Nanobody side chains and the surface of TnpV

The target is TnpV, a protein from Clostridia, and the sequence used here may represent just one of its domains: MLEEMTYKEVDGLLYPQIEMPDETEDLTKLGKYGRMAMNYLKENEPARYKTLMRFGKMYEKMSAVEEEANQLYDQLEMQYLAKHKPQNPSSTMEMWKIREQAKMQAEEVVLNQIVMRFH

The binder is a 125-residue nanobody, numbered sequentially along its chain rather than by an antibody scheme. It starts as: EVQLVESGGGLVQPGGSLRLSCAASGFTFSKNIMSWVRQAPGKGLEWIGRILQSGLTDYNPSLKSLVTISRDNSKNTLYLQMNSLRAEDTATYYCARLVYILDDDDNAIDVLDYWGQGTTVTVSS

Predicted starting complex, target first:
Amino acid sequence: MLEEMTYKEVDGLLYPQIEMPDETEDLTKLGKYGRMAMNYLKENEPARYKTLMRFGKMYEKMSAVEEEANQLYDQLEMQYLAKHKPQNPSSTMEMWKIREQAKMQAEEVVLNQIVMRFH
Amino acid sequence: EVQLVESGGGLVQPGGSLRLSCAASGFTFSKNIMSWVRQAPGKGLEWIGRILQSGLTDYNPSLKSLVTISRDNSKNTLYLQMNSLRAEDTATYYCARLVYILDDDDNAIDVLDYWGQGTTVTVSS
Repeated sequence: MLEEMTYKEVDGLLYPQIEMPDETEDLTKLGKYGRMAMNYLKENEPARYKTLMRFGKMYEKMSAVEEEANQLYDQLEMQYLAKHKPQNPSSTMEMWKIREQAKMQAEEVVLNQIVMRFH
Repeated sequence: EVQLVESGGGLVQPGGSLRLSCAASGFTFSKNIMSWVRQAPGKGLEWIGRILQSGLTDYNPSLKSLVTISRDNSKNTLYLQMNSLRAEDTATYYCARLVYILDDDDNAIDVLDYWGQGTTVTVSS
């Protein structure tokens, strides 16, 4: 505990210096799913939201959510594309539709399973 | 090679508590969803719950009051805390890795692709 905190010495006594963590710059680096998860907590779990902000742990937690959301998204998109090949490989419209469907199903799962949850 | 090794099983009295551990190796533990499953003697498999990379948990509703799943990504270790144990909790407890796959109807289903050997818990007077 003492190793992780800054202390100020006054008359031979140590007093913890408590500074409000400032994550503002880091939070701007969150992508879509990290921001969605943060907003979900703000609206649905305000006590948890306040705790993470107070202790400067919001970016750490939301970036972890974003990473796992993107990992699952990529897995599901890739599986969909492997299962769904165009009948005409030269059709750009058919390829576009398949890719959009892959993205839509992947996002639906990721939002339900990872992002819109208590973190 | 993926390895999952459970430990911490044994004999416990009814009403007691026990903590199981699962040591993981051969994959990036911190990037994977993990799960616990149990099998009572002569019974089928019963899913206990899962824990996401971030620590988010989902539990079998019938067991939710008895169990807590946790993980320590720095130690590549998964934990199962069990409280208020009953004779019907006597089982072999397995640690498993959970992955999502799309089934034939494009529904995402979870699959346990690697399992440990299990650790036996006996709840008896």

The site on TnpV is mostly helical. It mixes nonpolar residues such as Ala64, Val65, Leu72 and Ile114 with polar ones such as Glu68, Gln79 and Lys83, while loops add His84 and the stretch from Arg117 to His119. All structures and binding effects described here are computed, and none is measured. Each mutant is built from and compared with the current lead, initially the starting design, which cannot be placed reliably on the target.

The first mutant has threonine in place of Ser54 in CDR2 and glutamate in place of Asp106 in CDR3, and it comes out behind in the prediction. Neither design has a dependable modelled complex, so contacts cannot say why.

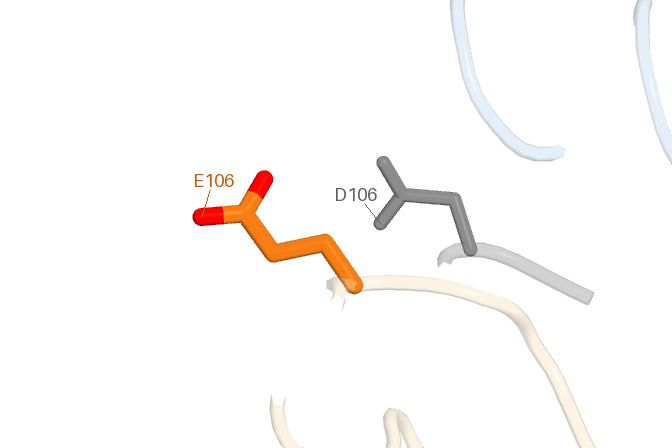
Glutamate in place of Asp106, with the old binder laid onto the new pose, the old side chain gray and the new orange; target residues, blue elsewhere, are too distant to appear. In every panel, a dashed line is a polar contact in that particular model; the text follows the consensus of the predictions, so the two can differ.

Threonine in place of Leu56 with tyrosine in place of Asp58, both in CDR2, is predicted to impair binding. The placement remains uncertain, and the effects of the two changes cannot be separated.

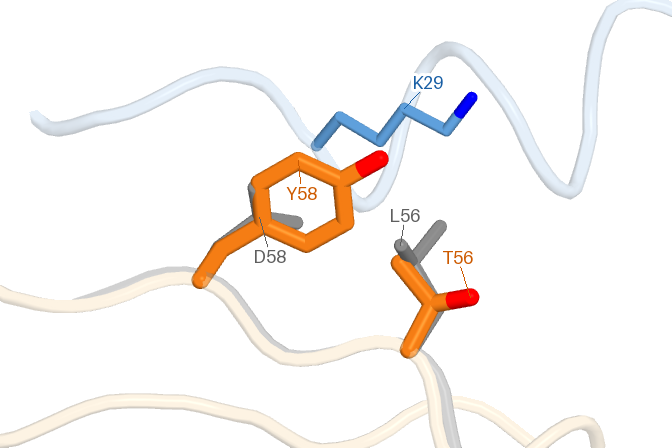
Threonine in place of Leu56 and tyrosine in place of Asp58, with target Lys29 and the old binder laid onto the new pose.

Asparagine in place of Ser54 is expected to hurt. One polar side chain replaces another, again with no trustworthy structure to explain the result.

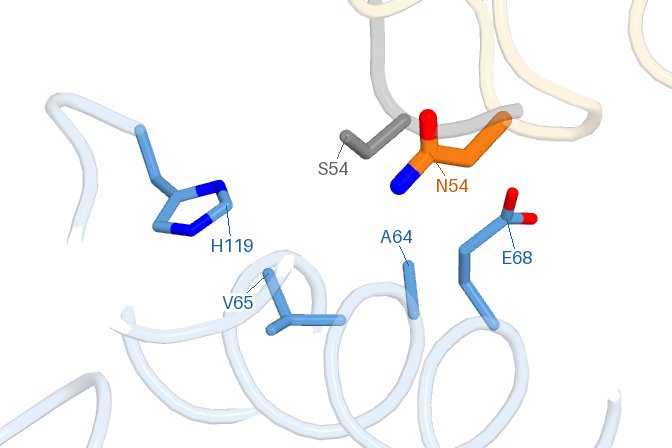
Asparagine in place of Ser54, with target Ala64, Val65, Glu68 and His119.

With isoleucine in place of Leu102 in CDR3, computed binding goes down. The change only moves a side-chain branch, and the contacts are too uncertain to interpret. The starting design is still the current lead.

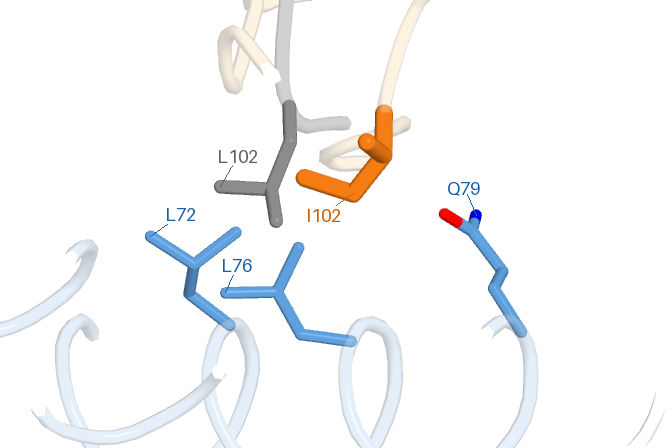
Isoleucine in place of Leu102, with target Leu72, Leu76 and Gln79 and the old binder laid onto the new pose.

Isoleucine in place of Ser54 is predicted to boost binding greatly. The nanobody now takes up a well-defined position, with Ile54 resting against target Ala64, Val65 and Glu68 and making a backbone hydrogen bond with Glu68. Alanine, valine and the carbon stem of glutamate offer a nonpolar surface, which isoleucine probably covers better than polar serine, threonine or asparagine can. This mutant becomes the current lead.

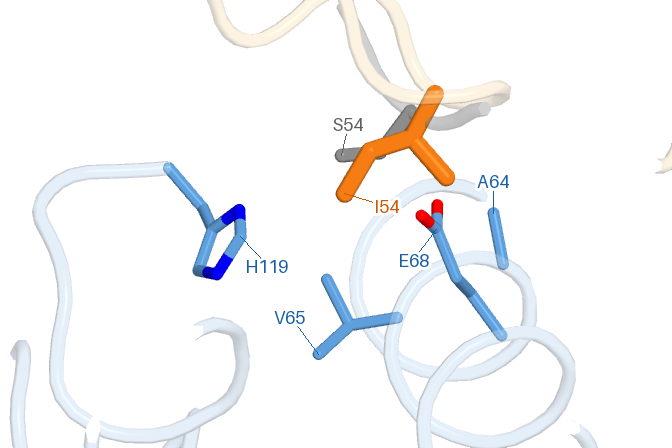
Isoleucine in place of Ser54, with target Ala64, Val65, Glu68 and His119.

A mutant with asparagine in place of Asp58 and arginine in place of CDR3's Tyr100 comes out far behind in the prediction. In the current lead, Asp58 forms a salt bridge with target Arg117. Tyr100 lies against target Leu72 and Gln113, with a hydrogen bond to Gln113 and a backbone hydrogen bond to Gln79. The mutant can no longer be placed with confidence. Neutralizing the aspartate, putting a charge beside the target's leucine, or both could be responsible.

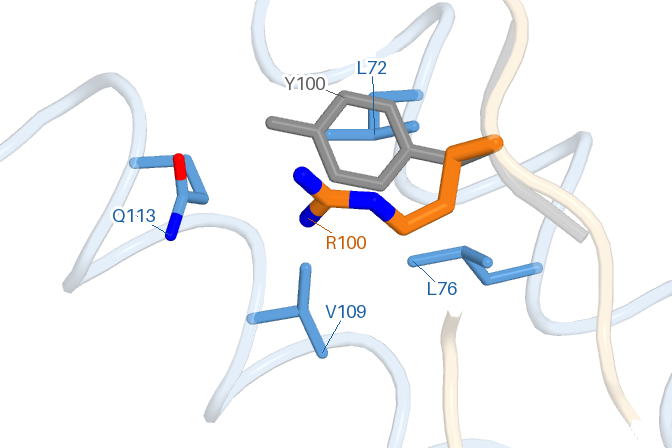
Arginine in place of Tyr100, laid onto the earlier design's pose, with target Leu72, Leu76, Val109 and Gln113.

Proline in place of Asp104 in CDR3 is expected to hurt severely. The aspartate only grazes target Lys83, so its contacts do little to explain why the mutant's placement becomes uncertain. Proline restricts the backbone and removes an amide hydrogen, which may disturb the shape of the loop.

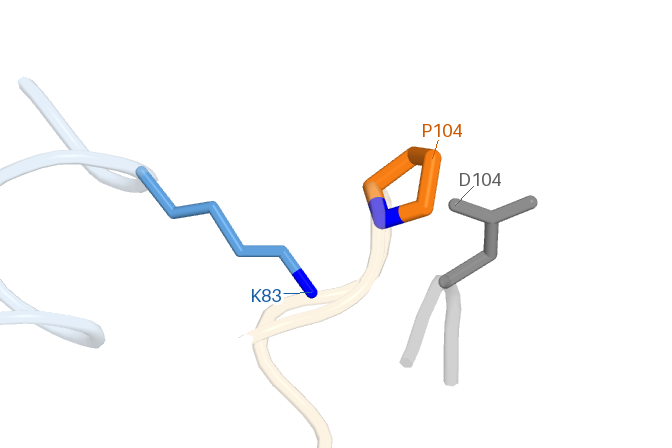
Proline in place of Asp104, laid onto the earlier design's pose, with target Lys83.

With glutamate in place of Asp58, computed binding goes down sharply. The aspartate pairs with target Arg117, whereas the mutant has no reliable bound arrangement. Glutamate keeps the charge and adds a methylene group, so this position appears to depend on reach and geometry, with negative charge alone insufficient.

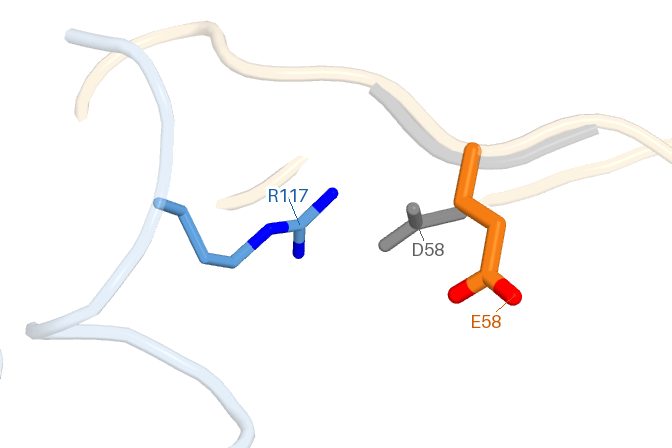
Glutamate in place of Asp58, laid onto the earlier design's pose, with target Arg117.

Tryptophan in place of Ile33 in CDR1, together with isoleucine in place of Tyr100, is predicted to improve binding by a wide margin. Ile33 hardly reaches target Glu68, but tryptophan, with its broad ring and indole NH, hydrogen-bonds to it and covers target Leu72 and Ile114. Ile100 gives up the tyrosine's interactions with Gln113 while keeping the Leu72 contact and the backbone hydrogen bond to Gln79. Elsewhere, binder Leu56 now meets target His119, and binder Thr57 gains a backbone hydrogen bond to target Arg117.

Both new side chains touch Leu72, so they may fit that nonpolar patch better as a pair, although this mutant cannot apportion the credit. It becomes the current lead, carrying both changes forward along with Ile54.

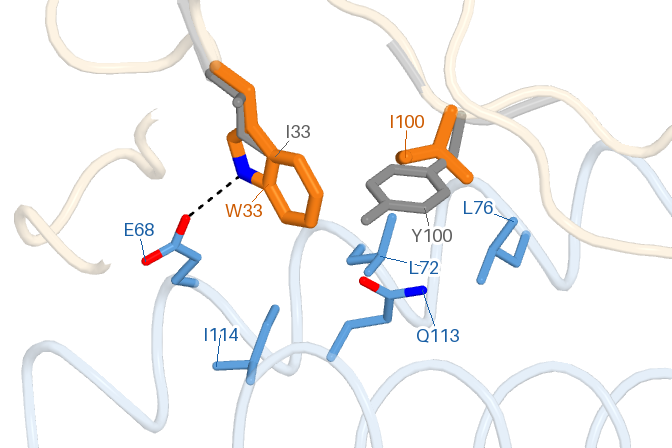
Tryptophan in place of Ile33 and isoleucine in place of Tyr100, with target Glu68, Leu72, Leu76, Gln113 and Ile114.

Arginine in place of Gln53 in CDR2 is predicted to diminish binding. It keeps glutamine's packing and backbone hydrogen bond with target Glu68, and adds a salt bridge to that residue and a hydrogen bond to target Gln71. However, binder Lys31 loses its backbone hydrogen bond to Gln71. That loss, or the cost of taking a flexible, charged side chain out of water, may outweigh the additions.

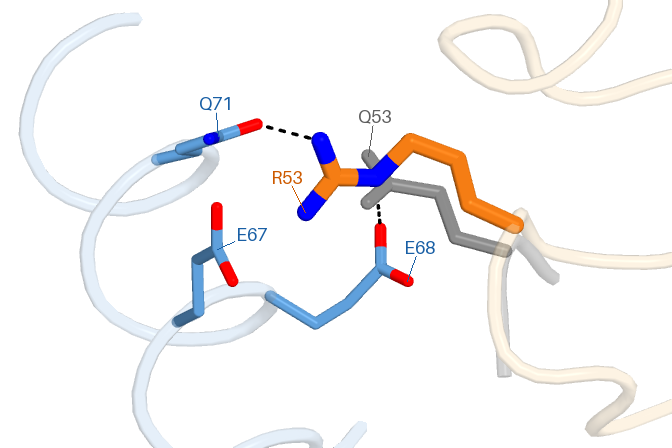
Arginine in place of Gln53, with target Glu67, Glu68 and Gln71.

Arginine in place of Ile101 in CDR3 leaves computed binding about level. Either residue merely brushes target Gln79, which probably explains why such different chemistry is tolerated. The current lead keeps Ile101.

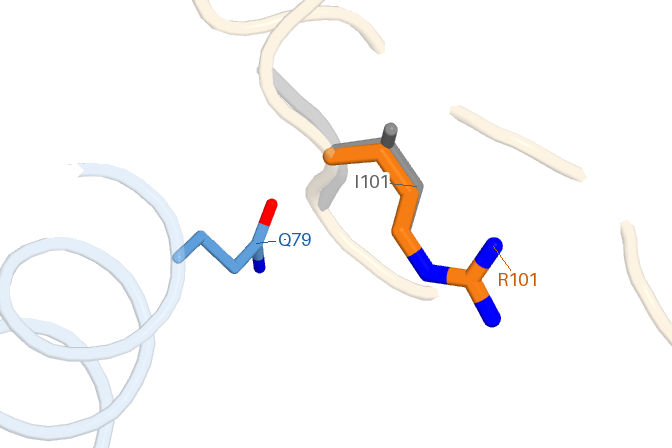
Arginine in place of Ile101, with target Gln79.

Arginine in place of Ile54 comes out far behind in the prediction. It still touches target Ala64 and keeps the backbone hydrogen bond to Glu68, but trades packing against Val65 and Glu68 for contact and a salt bridge with Glu67. Its neighbours adjust too: binder Arg50, Leu52 and Gln53 gain contacts with target Gln113, Ile114 and Gln71, respectively. Meanwhile binder Lys31 loses its bond to Gln71, and binder Leu56 comes away from target Arg117 and His119. The likely lesson is that a salt bridge cannot make up for a snug nonpolar fit here.

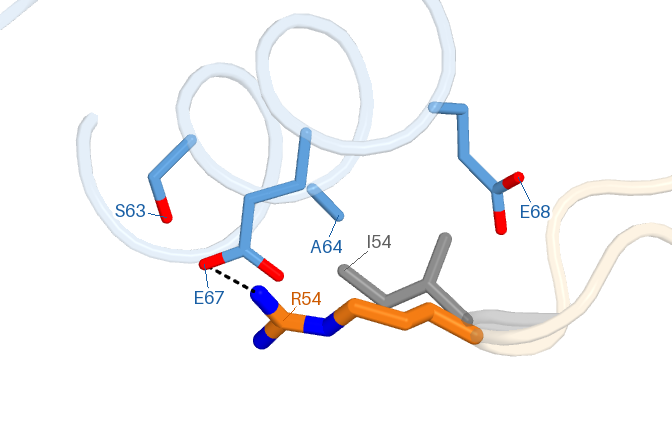
Arginine in place of Ile54, with target Ser63, Ala64, Glu67 and Glu68 and the old binder laid onto the new pose.

Tryptophan in place of Asp58 with asparagine in place of Asp106 is predicted to impair binding heavily. In the current lead, Asp58 pairs with target Arg117, while Asp106 sits against target Tyr80, forms a salt bridge with Lys83 and hydrogen-bonds to His84. Both negative charges disappear, and the mutant's position on the target becomes unclear. Lost charge pairing is a plausible cause, as is tryptophan's bulk, but neither change is tested alone.

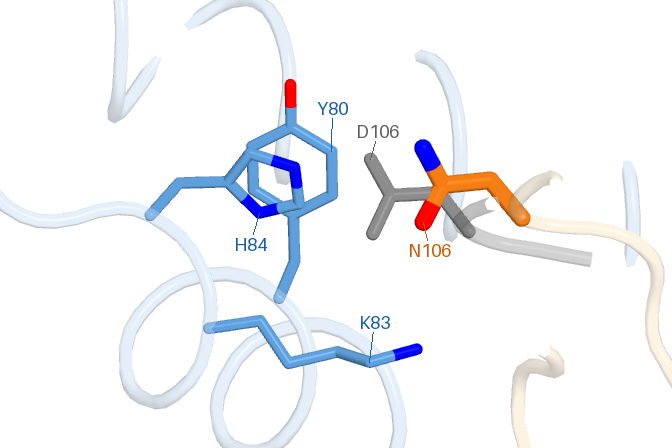
Asparagine in place of Asp106, with target Tyr80, Lys83 and His84.

Valine in place of Thr57 in CDR2 is expected neither to help nor to hurt appreciably. The backbone hydrogen bond to target Arg117 gives way to a glancing contact, suggesting that this bond adds little. The current lead retains threonine.

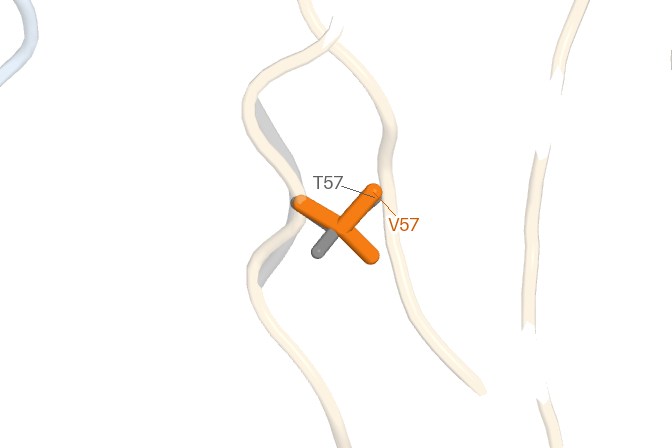
Valine in place of Thr57, with no target residue near enough to draw.

With leucine in place of Trp33, computed binding stays much the same. Leucine only skims target Glu68, lacking tryptophan's hydrogen bond to it and its packing against Leu72 and Ile114, so the contacts do not account for the tie. The indole seems dispensable, and the earlier predicted gain may owe more to Ile100 or to the removal of Ile33. The change is not carried forward.

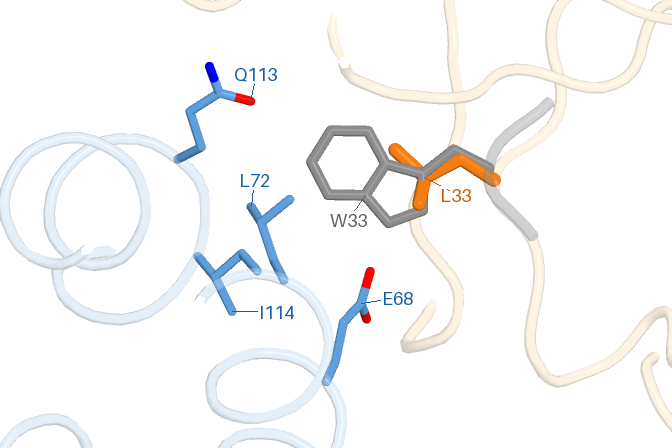
Leucine in place of Trp33, with target Glu68, Leu72, Gln113 and Ile114.

The best design overall has tryptophan in place of Ile33, isoleucine in place of Ser54 and isoleucine in place of Tyr100. It comes out far ahead of the start in the prediction, with a confidently modelled interface. Its sequence is: EVQLVESGGGLVQPGGSLRLSCAASGFTFSKNWMSWVRQAPGKGLEWIGRILQIGLTDYNPSLKSLVTISRDNSKNTLYLQMNSLRAEDTATYYCARLVIILDDDDNAIDVLDYWGQGTTVTVSS

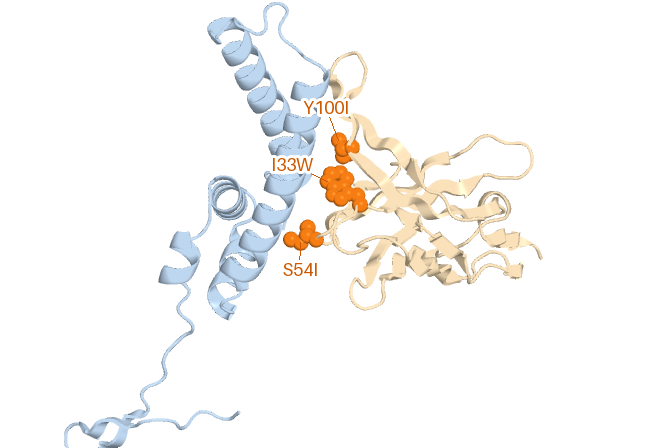
The whole final complex, with TnpV pale blue, the nanobody pale orange and the side chains that differ from the start as orange spheres.

Against this target, the predictions favor nonpolar side chains on the helices and acidic ones beside the basic residues. The clearest preferences lie in CDR2: isoleucine at binder position 54, against target Ala64, Val65 and Glu68, and a short aspartate at 58, opposite target Arg117. Around target Leu72, they favor isoleucine at 100 combined with either tryptophan or leucine at 33. In CDR3, Leu102 lies against target Leu76, Gln79, Tyr80 and Gln105, and Asp106 engages target Lys83 and His84. Both look worth keeping, although Leu102 is varied only in a poorly defined complex and Asp106 only alongside other changes.

Binder positions 57 and 101 tolerate the replacements tried. The predictions argue against polar or charged residues at 54, a longer side chain at 58, proline at 104 and arginine at 53. They also caution against judging by contacts alone, since a mutant can gain a salt bridge while its computed binding goes down.